Engineer: The target is a DUF1657 domain-containing protein from Caldanaerobius.

Target sequence: MTVKSDLEKAKIAAQSALANYADFGNKTEDQMAKQMFKQMEQDMQRHIDMLNNRLNYLNQKNELNQMQAAQQQQQQQQAKAQIKNNVLKD

Starting nanobody, numbered sequentially: QVQLVESGGGLVQPGRSLRLSCAASGYTLEDRLVAWYRQAPGKQRELVASIINEANIKYADSVKGRFTISRDNGKNTVYLQMNSLKPEDTAVYYCNVRADDYWGQGTQVTVSS

Co-folded model of the target and the binder:
């Protein structure tokens, strides 16, 4: 189980709810219900923005970790090649 | 400085097609509910179609089966493909970002023989 997977599921649910609230508000003739659904749309958009911010952070951190691991592996390969080259000269 | 710019309108004969574009600048459309509205002279503005993602698309009954809304997040653009156009589709078409209530200037669509 991953936090990223849970956040993605929460985002999908919020998007579905937002779309439905907008549709309900568009179709109803009850003016108080229209205002209620508009508020609920805005609440869901705020949730989506929060989830996106967290998901973006997690993706950026994972990319940085992968870059650092690749750099360390490259530096180790270069160091091994340098040592091997020096031994052959002797 | 947010701008929504609609394009693709024009004068066409009944039964023809047009594709409208709504391109955003200064604002990212991804994960926002984007809608097309239209307003004919002397009538109230009406919802035509809306999209937040491919699983959550809504259409007005009058355009179902003829119009298709889609988005290209890489171009920060939402499209409205309008097929089998009828004279009653004549209106100014507006793009709207629902959550922030941004509107474009509109593009005229006229369907006349």

Analyst: Every structure and binding outcome here is computed, not measured.

Engineer: What does R32K/N56Q do to the nanobody?

Analyst: It is predicted to be deleterious. In CDR1, lysine keeps arginine's salt bridge to target D49 but no longer rests against Q45, and neighboring D31 loses its backbone hydrogen bond to Q45. In CDR2, Q56 adds a hydrogen bond to target S16, apparently without compensating.

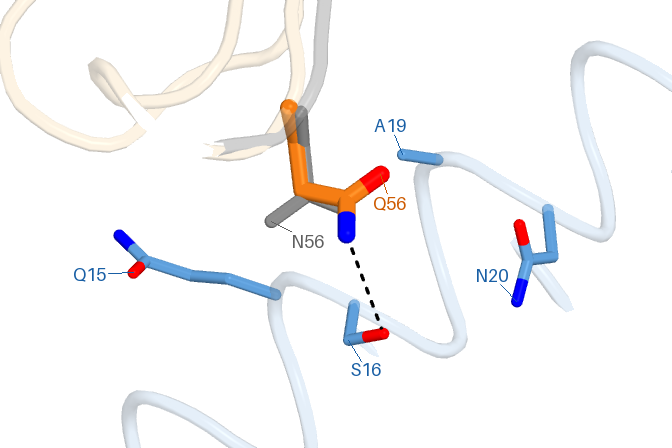
N56Q near target Q15, S16, A19 and N20, with the old side chain gray, the new orange and target residues blue. Each close-up shows one of several predicted models, with close polar atoms joined by dashes; the text goes by what most predictions agree on, which may be fewer bonds.

Engineer: And D31N/L33F, both in CDR1?

Analyst: That comes out behind in the prediction. N31 trades the salt bridge with target K11 for a hydrogen bond and loses those to Q15 and N52. F33 reaches beyond target L18 to A19 and A22, but framework L47 leaves target N26. Either substitution could be responsible.

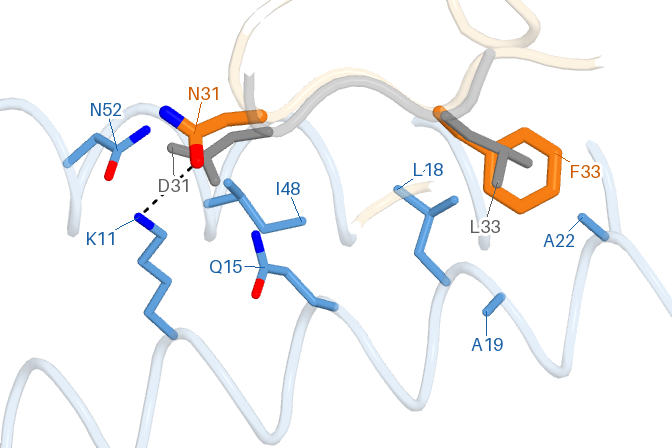
D31N/L33F with target K11, Q15, L18, A19, A22 and N52.

Engineer: How about R32L/N56F?

Analyst: It is expected to reduce affinity sharply. No reliable binding arrangement emerges, so the new contacts are unknown. Leucine cannot replace arginine's salt bridge to target D49, which may contribute.

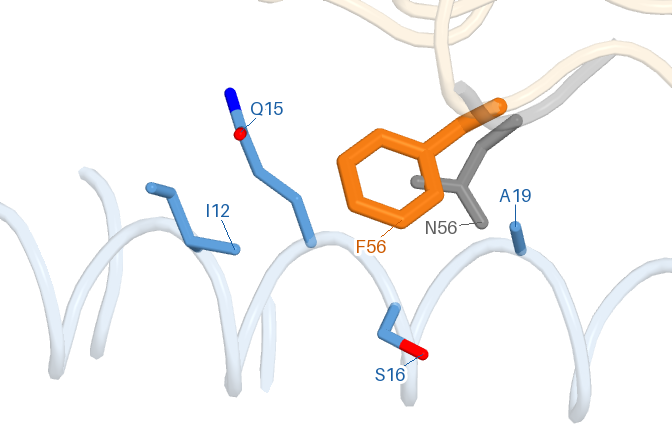
N56F beside target I12, Q15, S16 and A19.

Engineer: What about R32K/N53S?

Analyst: This candidate is predicted to destabilize the complex. The shorter S53 in CDR2 only grazes target Q15, where asparagine made a hydrogen bond. Lysine again keeps D49 while both it and D31 let go of target Q45, suggesting that arginine supplies more than charge.

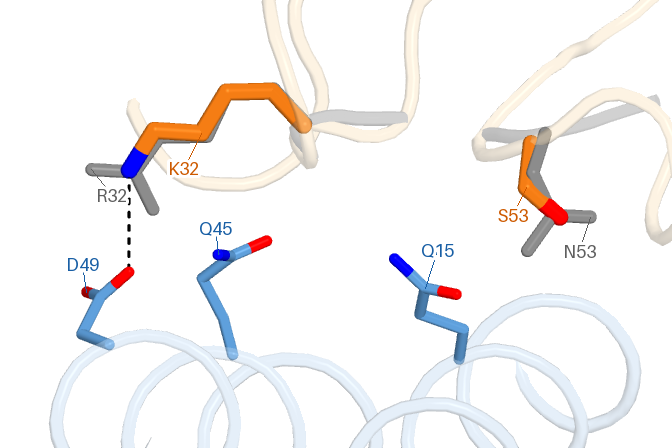
R32K/N53S with target Q15, Q45 and D49.

Engineer: Suppose D31N comes with K58Y?

Analyst: The pair is predicted to be neutral, so the incumbent stays. N31 hydrogen-bonds to target K11, Q15 and N52, which may offset the missing salt bridge. In CDR2, Y58 drops lysine's hydrogen bond to target N20 and scarcely reaches D23.

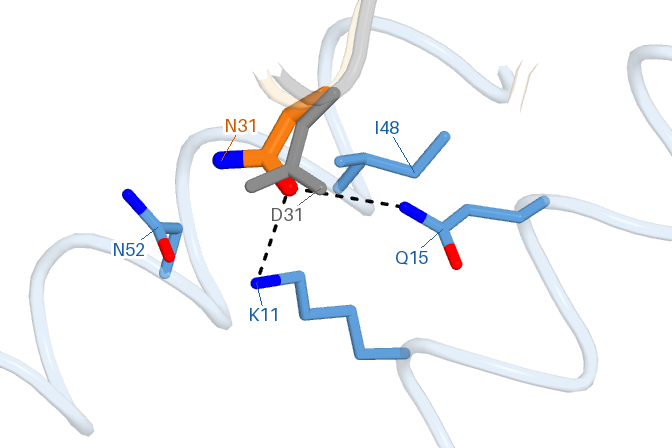
D31N among target K11, Q15, I48 and N52.

Engineer: What happens with D31S/I52T?

Analyst: It falls far behind in the prediction. S31 retains only a hydrogen bond to target K11. In CDR2, the smaller, more polar T52 still meets target L18 but not Q15. Both substitutions give up Q15, a plausible cost.

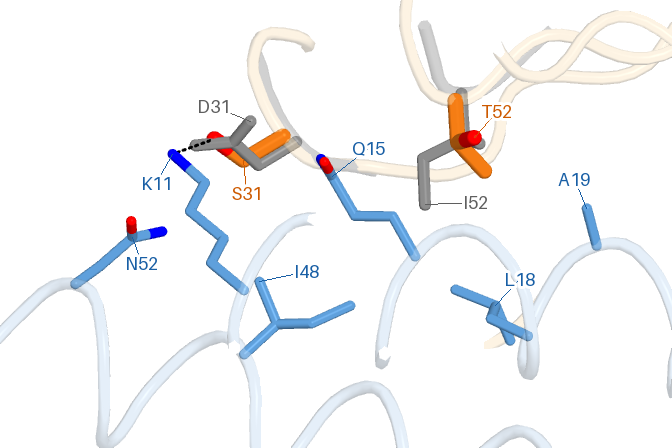
D31S/I52T with target K11, Q15, L18 and N52.

Engineer: And valines, D31V/N56V?

Analyst: Predicted affinity is about unchanged, and the incumbent remains. V31 loses the side-chain polar bonds but keeps the backbone bond to target Q45 and lies against I48 and N52. V56 touches target S16 but not A19. Nonpolar contact may stand in for charge at binder position 31.

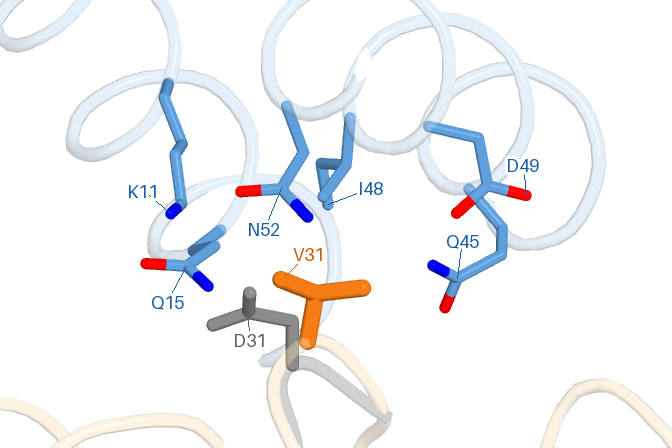
D31V near target K11, Q45, I48 and N52.

Engineer: How does D31E/I52L fare?

Analyst: It is expected to enhance affinity and becomes the incumbent. E31 preserves aspartate's bonds, L52 meets target Q15 and L18 as isoleucine did, and binder N56 loses S16. These contacts don't explain the gain, although leucine's different branching might fit better.

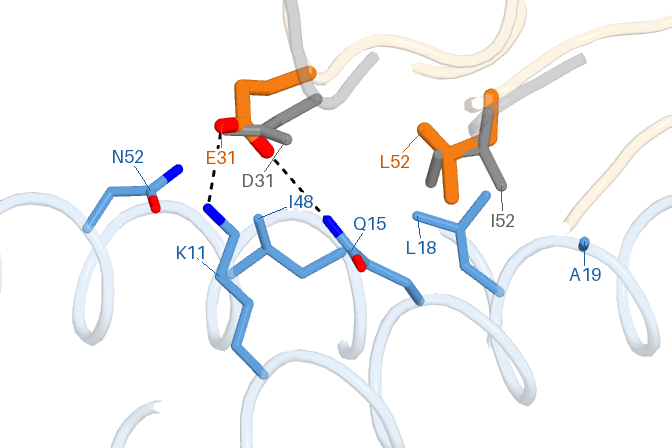
D31E/I52L with target K11, Q15, L18 and N52.

Engineer: From there, E31D/K58N?

Analyst: That is predicted to be beneficial, making a new incumbent with I52L and K58N. The restored D31 keeps the polar bonds and also touches target I48. N58 stays against target D23 but gives up lysine's contacts with A19 and N20. Neither substitution can be credited alone.

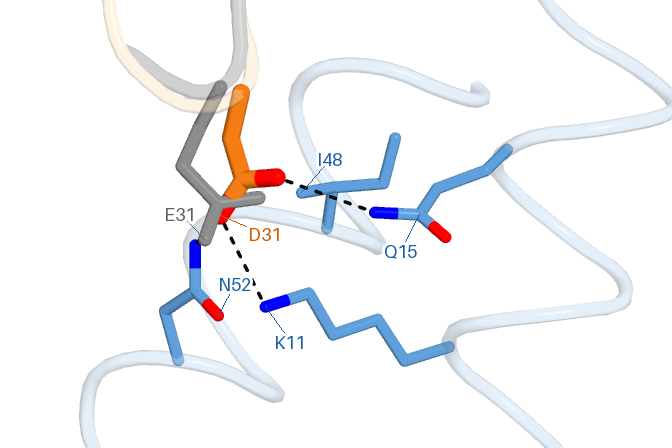
E31D among target K11, Q15, I48 and N52.

Engineer: What about L52I/E54P in CDR2?

Analyst: A large loss of affinity is predicted. I52 still meets target Q15 and L18, and position 54 has no lasting target contact either way. Binder N56 regains S16 while L47 loses N26. The contacts explain little, but proline may distort the loop.

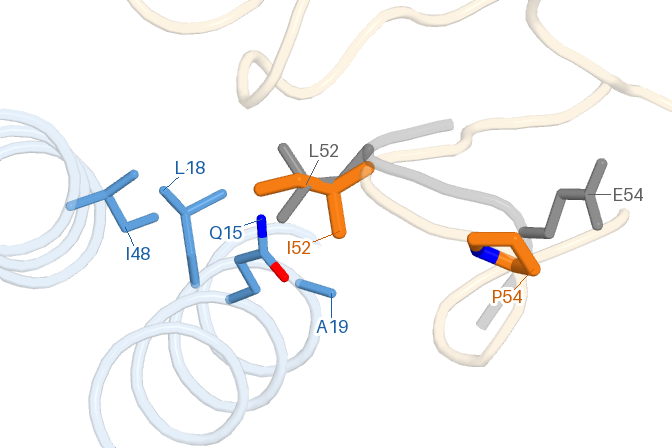
L52I/E54P near target Q15, L18, A19 and I48.

Engineer: And R32Y/L33P?

Analyst: It is predicted to be strongly deleterious, with no dependable model of the complex. Tyrosine lacks the charge for target D49, and proline, replacing the leucine against target L18, may constrain CDR1.

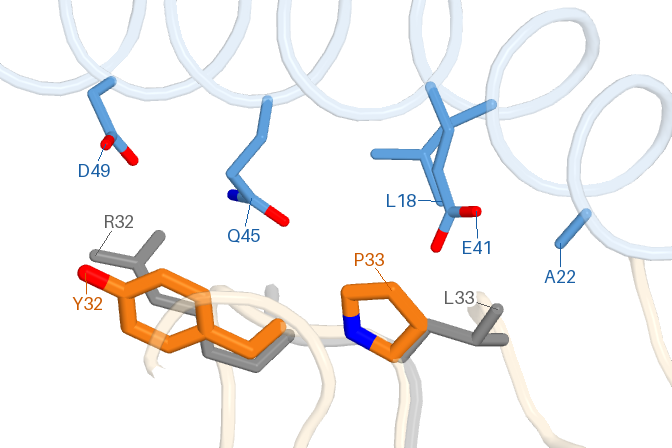
R32Y/L33P laid onto the earlier design's pose, beside target L18, Q45 and D49.

Engineer: What does L52V/N56Q give?

Analyst: The prediction puts it far behind. V52 touches target Q15, L18 and now A19, and Q56 hydrogen-bonds to S16, while binder D31 loses I48. The added contacts leave the drop unexplained, though valine may fill leucine's space poorly.

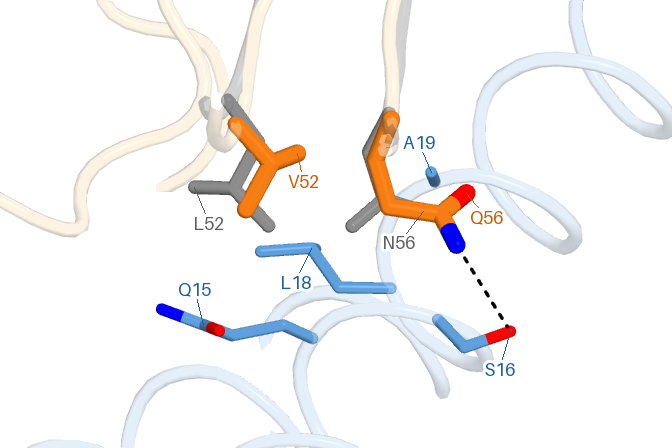
L52V/N56Q with target Q15, S16, L18 and A19.

Engineer: How about R32Y/R98Y?

Analyst: It is predicted to destabilize the complex severely, and no trustworthy arrangement appears. The arginines formed salt bridges to target D49 from CDR1 and E41 from CDR3. Uncharged tyrosines can form neither, a likely cause.

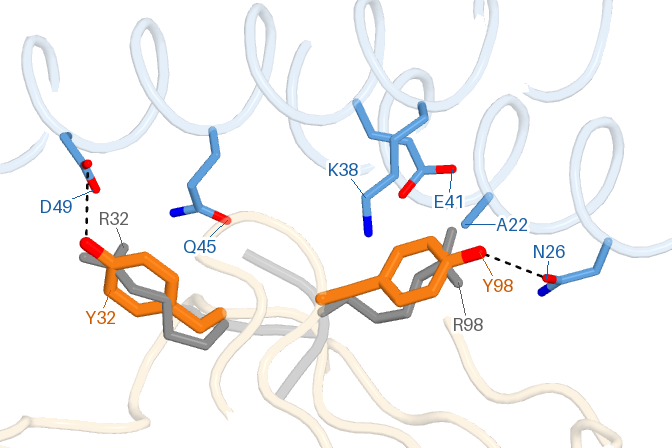
R32Y/R98Y near target K38, E41, Q45 and D49.

Engineer: And D31S/N56E?

Analyst: Affinity is expected to fall steeply. S31 keeps bonds to target Q45 and N52 but loses K11, Q15 and I48, perhaps being too small to span them. E56 touches target A19 as asparagine did, while binder N58 leaves D23.

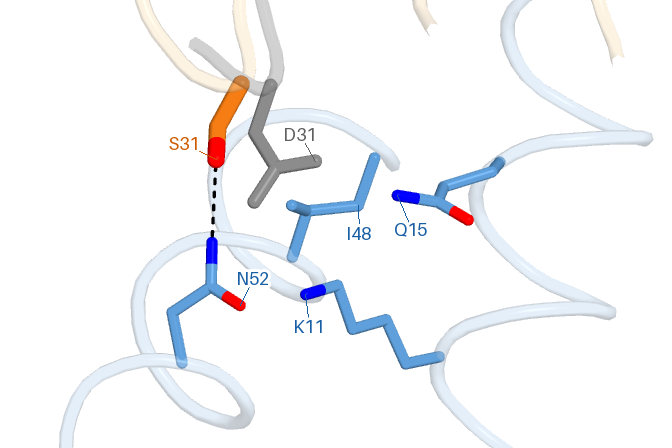
D31S beside target K11, Q15, I48 and N52.

Engineer: What of D31E/A99G?

Analyst: This candidate comes out far behind in the prediction. In CDR3, glycine removes the methyl group that rested on target Q45. E31 keeps K11 and N52 but loses Q15, Q45 and I48, and binder L52 leaves L18. Glutamate was tolerated earlier, which casts suspicion on glycine, although the background differs.

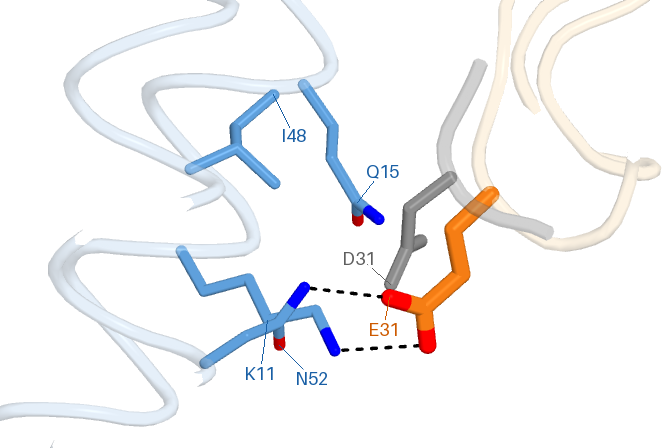
D31E with target K11, Q15, I48 and N52.

Engineer: And N56F/R98G?

Analyst: It is expected to reduce affinity. F56 spreads across target Q15, S16 and A19, and new backbone hydrogen bonds form around CDR3. But G98 forfeits the salt bridge to target E41, binder D31 loses Q15, and L52 loses L18. Those losses plausibly outweigh the gains.

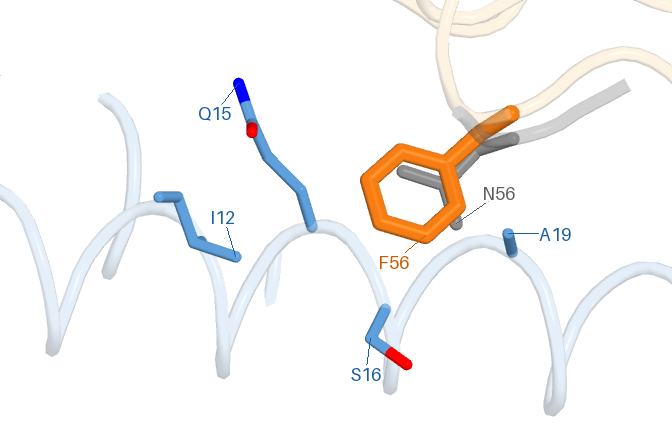
N56F near target I12, Q15, S16 and A19.

Engineer: Which design is best overall?

Analyst: The incumbent carrying I52L/K58N, which comes out far ahead of the start in the prediction, with a confidently modeled interface.

Final sequence: QVQLVESGGGLVQPGRSLRLSCAASGYTLEDRLVAWYRQAPGKQRELVASILNEANINYADSVKGRFTISRDNGKNTVYLQMNSLKPEDTAVYYCNVRADDYWGQGTQVTVSS

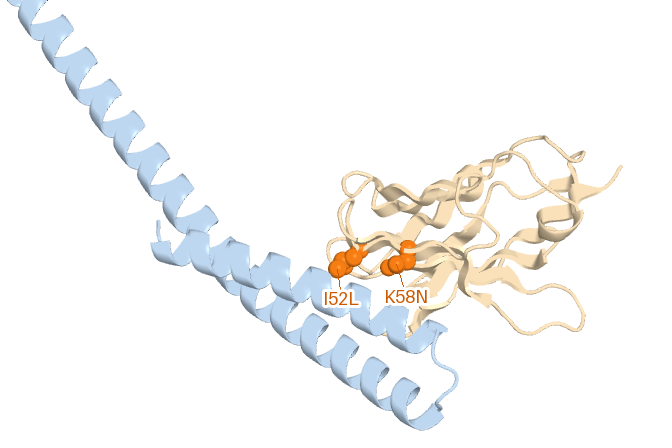
The final complex, with the target pale blue, the binder pale orange and the side chains changed from the start as orange spheres.

Engineer: So what does this target want from a binder?

Analyst: The predictions favor polar anchors around a small hydrophobic patch on its helices. Binder R32 and R98 pair with target D49 and E41, while R32 and A99 rest against Q45. Binder L33 and L52 cover target L18, and N53 hydrogen-bonds to Q15. At binder position 31, aspartate links target K11, Q15, Q45, I48 and N52, though glutamate, asparagine and valine are tolerated in some pairings. The best design also has asparagines at 56 and 58, against target A19 and D23.

The predictions argue against replacing either arginine, and against serine at 31 or 53, threonine or valine at 52, proline at 33 or 54, and glycine at 99. Added contacts from phenylalanine at 33 or 56, or glutamine at 56, never accompany a predicted gain. Because every substitution comes paired with another, these individual preferences remain inferences.